# Designing a minibinder against a Thermococcus protein

The target is a polymerase nucleotidyl transferase domain-containing protein from Thermococcus.

Target sequence: MSPIERKELMEILREVRARLEAILGDNLVEVILFGSYARGDATEGSDVDVLLLLKRWPSEEELEAITRATDEYAIDRGIVISLIPYVEGPGMAEDPLIISVQREGIKV

Starting binder: MSLEEAHRLENIERLAKLKLKQMEKEGFSKETIEKFKEATEKAKKHPGDSDAFLEMVRFINRELVARQ

A model of the two together, with the target as the first chain:
């Protein structure tokens, strides 16, 4: 069983981004696909890793909405999309995670 | 610690606090909550370890799917 193809995944992620923009407004700086799906080495068990770059910490309500923004894809299609909130701040440029996301990530 | 590690630690602590509150609100089992706390402590102990951080964040997404 092959993992979801990149083109179809990007269509899903653009839909998710639109939902997140409605929730977060100007707090949402960027949505970046990374990890195995961005590298092209995903397997059938791989999570879809997505960095949500934010200006400020979301409220409890905003975080709950982020967490649920992808539930239908997991329920209907078995695609687990892990939305990973990350707030900008001093030192992020040296964070190995941020370095790898900048190197291999795909902006949504 | 370095500036980048301090920044990562702040992200870990704040995200974990919010997620824990969500898990308690949604009625996750004590066993599941304790496993999340263990993942959180691992990430805090090694703040430069991207895999530990990602494991912590992915934990809730996977548990929410399993509950569906």
């Amino acid at each position: 069983m092959s993992p979801i193809e990149r083109k179809e995944l990007m269509e899903i992620l653009r839909e998710v981004r639109a939902r997140l923009e409605a929730i977060l407004g100007d707090n949402l700086v960027e949505v970046i696909l990374f990890g195995s799906y961005a590298r092209g080495d995903a397997t059938e068990g791989s999570d879809v890793d997505v960095l949500l770059l934010l200006k400020r910490w979301p409220s409890e309500e905003e975080l709950e909405a982020i967490t649920r923004a992808t539930d239908e894809y997991a329920i209907d299609r078995g695609i687990v999309i892990s939305l990973i909130p990350y707030v900008e701040g001093p030192g992020m440029a040296e964070d190995p995670l941020i370095i790898s996301v900048q190197r291999e990530g795909i902006k949504v | 610690m370095s500036l980048e590690e301090a920044h990562r630690l702040e992200n870990i602590e704040r995200l974990a606090k919010l997620k824990l509150k969500q898990m308690e609100k949604e009625g996750f089992s004590k066993e599941t909550i304790e496993k999340f706390k263990e993942a959180t402590e691992k990430a805090k102990k090694h703040p430069g370890d991207s895999d530990a951080f990602l494991e912590m964040v992915r934990f809730i997404n996977r548990e929410l799917v399993a509950r569906q």

Every structure and every effect on binding described here comes from computation, not from experiment.

## 1. N61Y

What happens when tyrosine replaces N61, in the binder's third helix?

Result: The mutant is predicted to bind more tightly and becomes the current lead. Asparagine touches and hydrogen bonds to target S82. Tyrosine spreads across target T67, I81, S82 and L83, bonding instead to the L83 backbone. That broader coverage probably explains the gain.

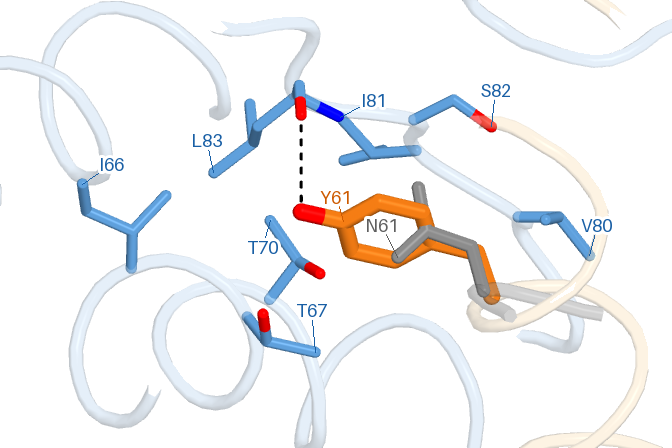
N61Y, with the old side chain gray, the new one orange, and target residues including T67, I81, S82 and L83 blue. Throughout, dashed lines are the polar contacts of just the one model drawn; the text counts only contacts that most of the models share.

## 2. E4R

How does the binder's first helix respond to a charge reversal, E4R?

Result: Predicted affinity decreases sharply, so E4 stays. Glutamate lies against target G91, E94 and D95; arginine keeps the two acids and reaches P96, but leaves G91. A positive charge should suit acidic neighbours, so fit may matter more than charge here.

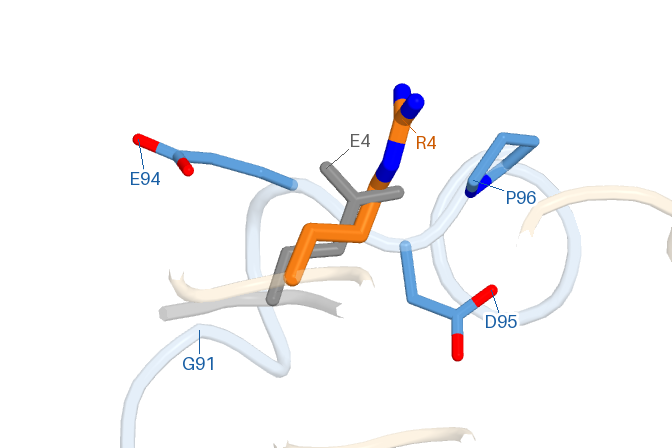
E4R beside target G91, E94, D95 and P96.

## 3. R58L

What if the binder's third helix trades a charge for a hydrophobic group, with R58L?

Result: The substitution is predicted to be strongly deleterious and is dropped. Arginine rests against target D47 and forms a salt bridge with D49. The mutant cannot be placed reliably on the target, plausibly because leucine offers these acids no partner.

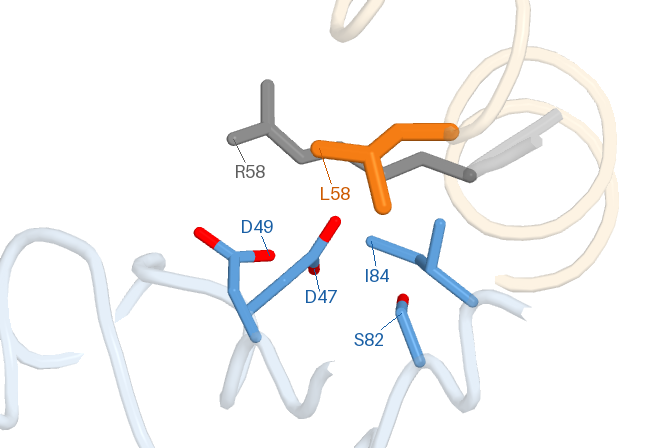
R58L with target D47, D49, S82 and I84.

## 4. L54F

What does an aromatic ring do in place of L54, in the binder's third helix?

Result: The mutant is predicted to bind far more weakly, and leucine remains. Both side chains meet target F34, I84 and L97, while binder S50 loses its hydrogen bond to the target L97 backbone. The ring may be too bulky, though the contacts alone do not explain so large a loss.

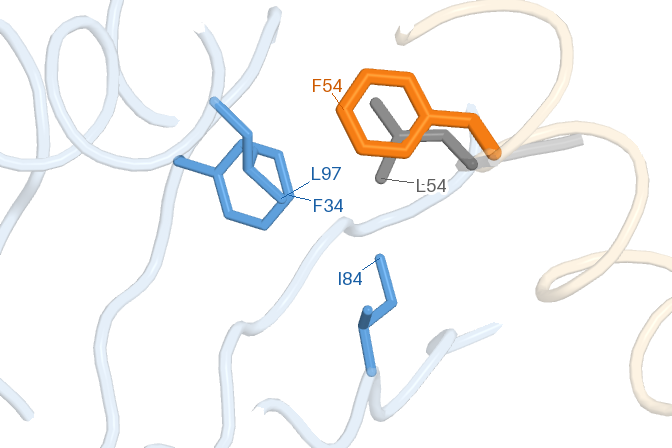
L54F against target F34, I84 and L97.

## 5. L3M

Near the start of the binder's first helix, what follows from L3M?

Result: The change is predicted to be neutral, so L3 is retained. Either side chain covers target P90 and G91, suggesting that this loop accepts both hydrophobic shapes.

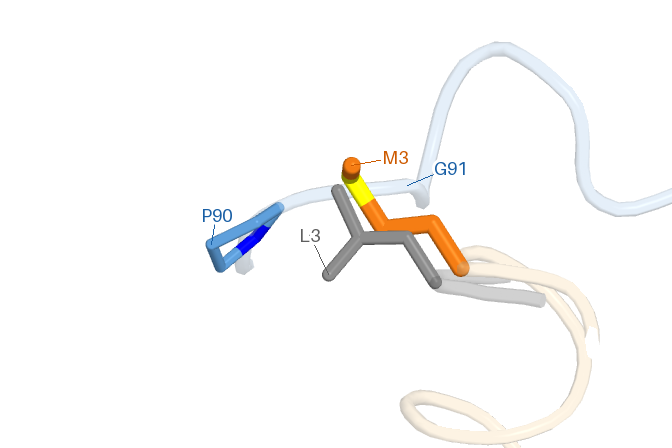
L3M next to target P90 and G91.

## 6. E4F

Back at binder position 4, how does phenylalanine compare with glutamate?

Result: E4F is expected to enhance affinity and joins N61Y in the current lead. The ring keeps target G91, E94 and D95 and adds P96, although binder S50 loses its hydrogen bond to the target. Aromatic rings often sit well on proline and glycine, and removing a negative charge beside two acids may also help.

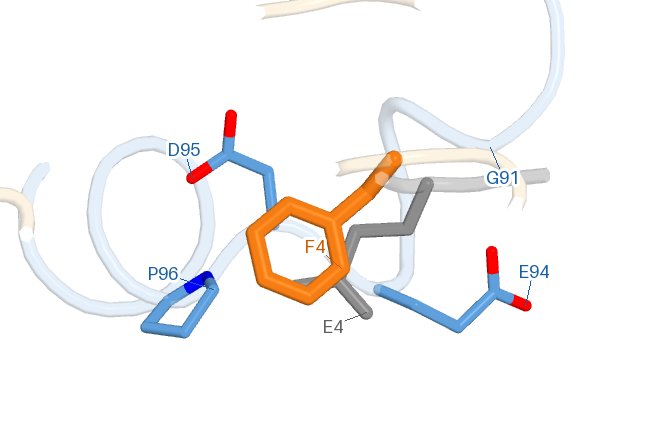
E4F among target G91, E94, D95 and P96.

## 7. V65L

What does one extra carbon, V65L, do late in the binder's third helix?

Result: Predicted affinity is essentially unchanged, and valine stays. Valine only grazes target A74 and V80, whereas leucine settles against them. Closer contact apparently adds little here.

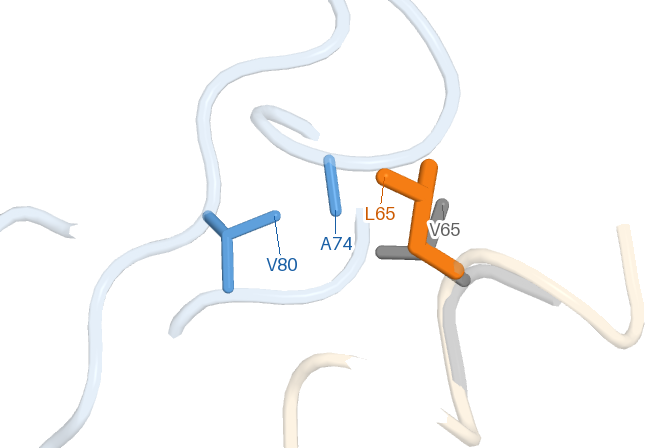
V65L near target A74 and V80.

## 8. Y61N

With F4 in place, what happens if binder Y61 reverts to asparagine?

Result: The reversion is predicted to diminish binding, so tyrosine is kept. Its packing on target T67, I81, S82 and L83 and its bond to L83 give way to a hydrogen bond with the I81 backbone. A small polar group seems unable to replace the ring's surface.

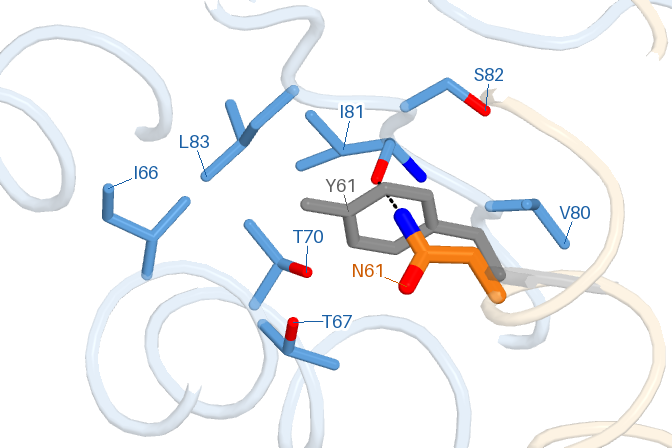
Y61N with target T67, I81, S82 and L83.

## 9. L15K

How does lysine fare in place of L15, midway along the binder's first helix?

Result: L15K is expected to reduce affinity greatly and is discarded. Leucine nestles against target W57 and L63, while the mutant has no dependable modelled position. The likely cause is the cost of burying a charge against hydrophobic residues.

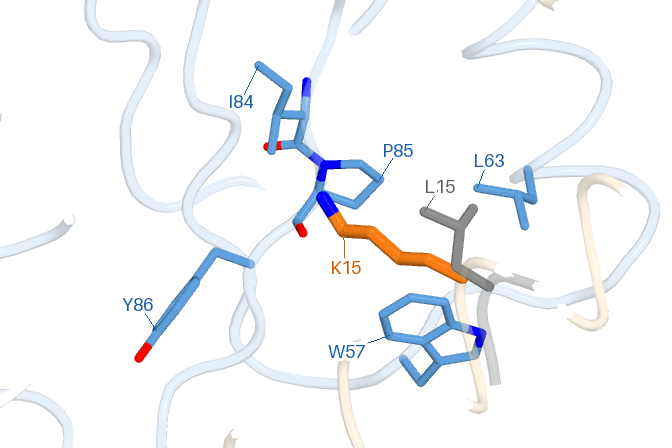
L15K laid onto the earlier design's pose, near target W57, L63 and P85.

## 10. L54E

What if binder L54 becomes glutamate?

Result: Predicted affinity decreases, and the current lead stands. Of leucine's target partners, glutamate keeps F34 but loses I84 and L97, and it comes close to target D49. Lost hydrophobic packing and repulsion between acids probably both contribute.

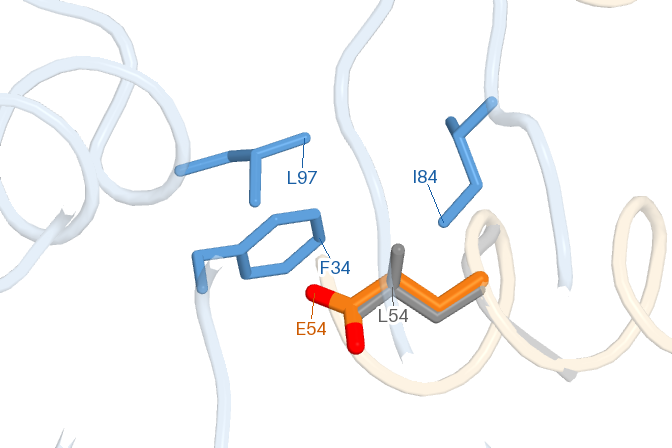
L54E beside target F34, I84 and L97.

## 11. Y61F

What is the effect of removing the hydroxyl from binder position 61, with Y61F?

Result: The mutant is predicted to bind about as tightly, and Y61 remains. Phenylalanine still covers target T67, I81, S82 and L83 but cannot hydrogen bond to the L83 backbone. This suggests that the ring supplies most of tyrosine's advantage.

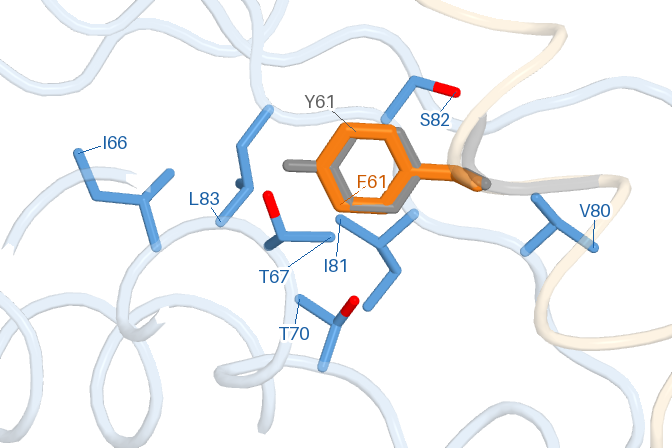
Y61F against target T67, I81, S82 and L83.

## 12. F4N

How does a small polar side chain behave at binder position 4, with F4N?

Result: The substitution is predicted to be deleterious, so F4 stays. Asparagine touches target G91 and D95 but gives up E94 and P96. Since it too is uncharged, phenylalanine's benefit seems to involve breadth of contact as well as any relief from repulsion.

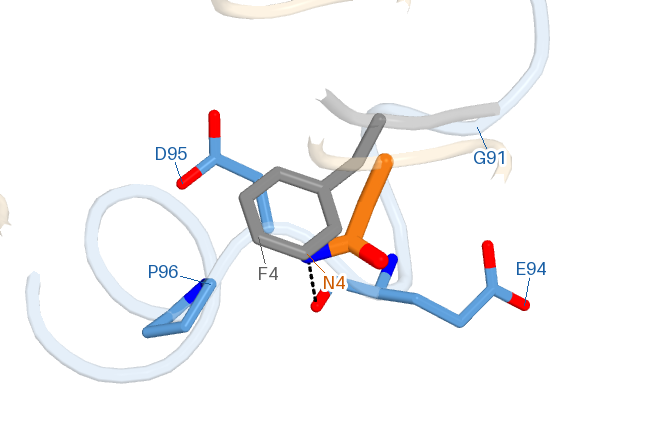
F4N near target G91, E94, D95 and P96.

## 13. R8H

What happens when histidine replaces R8 in the binder's first helix?

Result: The mutant is predicted to bind more weakly and is set aside. Arginine forms a salt bridge with target D95, whereas histidine only brushes target Y86 and D95. Shorter and mostly uncharged, it is probably a poor partner for the acid.

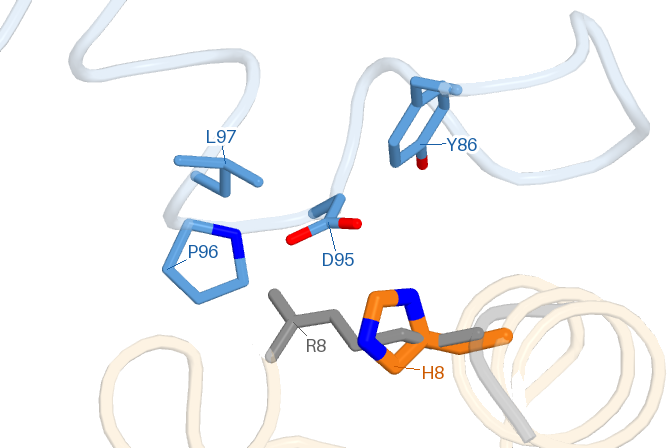
R8H with target Y86, D95, P96 and L97.

## 14. L54I

What comes of moving the side chain's branch point at binder position 54, with L54I?

Result: Little change in affinity is expected, and leucine is retained. Isoleucine keeps target F34 and I84 but loses L97, while binder R58 gains a salt bridge with target D47. Taken with phenylalanine and glutamate, this points to a preference for medium-sized aliphatic groups.

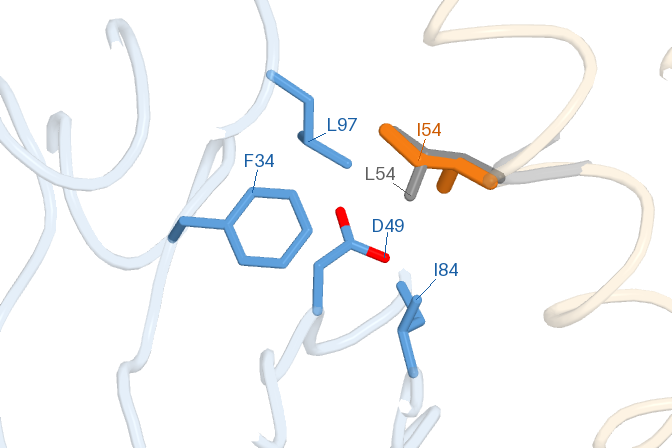
L54I among target F34, D49, I84 and L97.

## 15. L18M

How does the more flexible methionine compare with L18 in the binder's first helix?

Result: Predicted binding holds about level, so L18 stays. Methionine adds target S59 to leucine's contacts with W57, E60 and L63. Touching a small polar residue presumably offers a hydrophobic chain little.

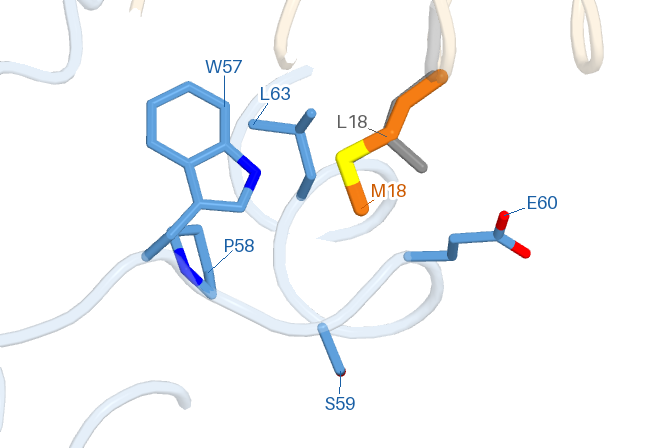
L18M beside target W57, S59, E60 and L63.

## 16. L64K

What does lysine do in place of L64, late in the binder's third helix?

Result: L64K is predicted to boost binding and enters the current lead. Leucine scarcely reaches target T67 and D71, but lysine forms a salt bridge with D71, the likely source of the gain. Other contacts shift too: binder Q22 and I60 engage target T67, while binder K19 loses its hydrogen bond there and binder K21 its salt bridge with target E60.

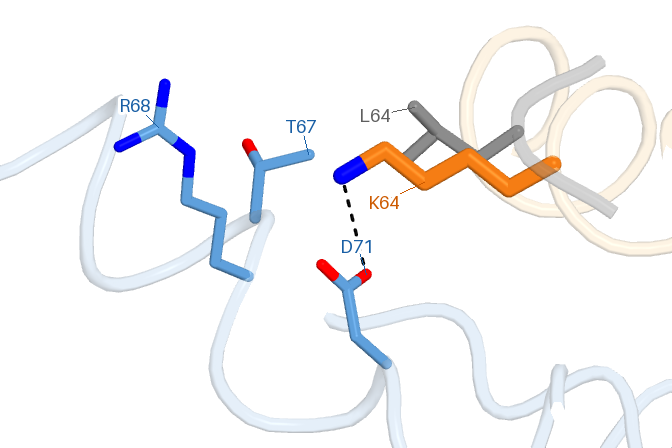
L64K with target T67, R68 and D71.

## 17. E24K

What follows from reversing a charge late in the binder's first helix, with E24K?

Result: The substitution is predicted to be neutral and is not carried forward. Neither side chain holds a lasting contact with the target, which probably explains the outcome, even though binder K21 regains its salt bridge with target E60.

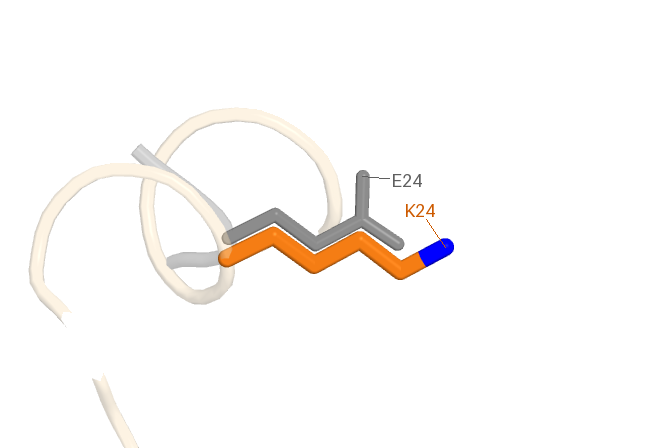
E24K, with no target residue close enough to be drawn.

## What the predictions favor

The best design carries E4F+N61Y+L64K and is predicted to bind far more tightly than the starting binder.

Final sequence: MSLFEAHRLENIERLAKLKLKQMEKEGFSKETIEKFKEATEKAKKHPGDSDAFLEMVRFIYREKVARQ

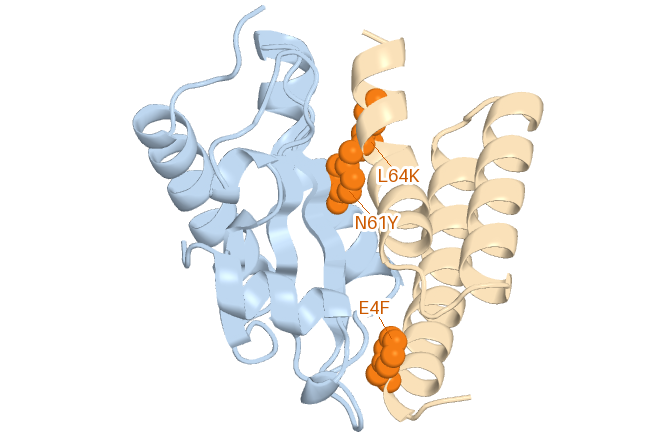
The final complex, with the target pale blue, the binder pale orange and the side chains of E4F+N61Y+L64K as orange spheres.

The predictions favor aromatic rings at two binder positions: phenylalanine at 4, across target G91 and E94 to P96, and tyrosine or phenylalanine at 61, across target T67 and I81 to L83. They also favor leucine at binder position 15, against target L63, and leucine or isoleucine at 54, against target F34 and I84.

Long, positively charged side chains are preferred where they form salt bridges: binder R8, R58 and K64 pair with target D95, D49 and D71, respectively. Conservative substitutions at binder positions 3, 18 and 65 make little predicted difference, as does charge reversal at 24.

In the binder, the predictions argue against lysine at 15, glutamate or phenylalanine at 54, asparagine at 4 or 61, and giving up the arginines at 8 and 58. They also disfavor arginine at 4: nearby target acids alone are not reason enough for a positive charge.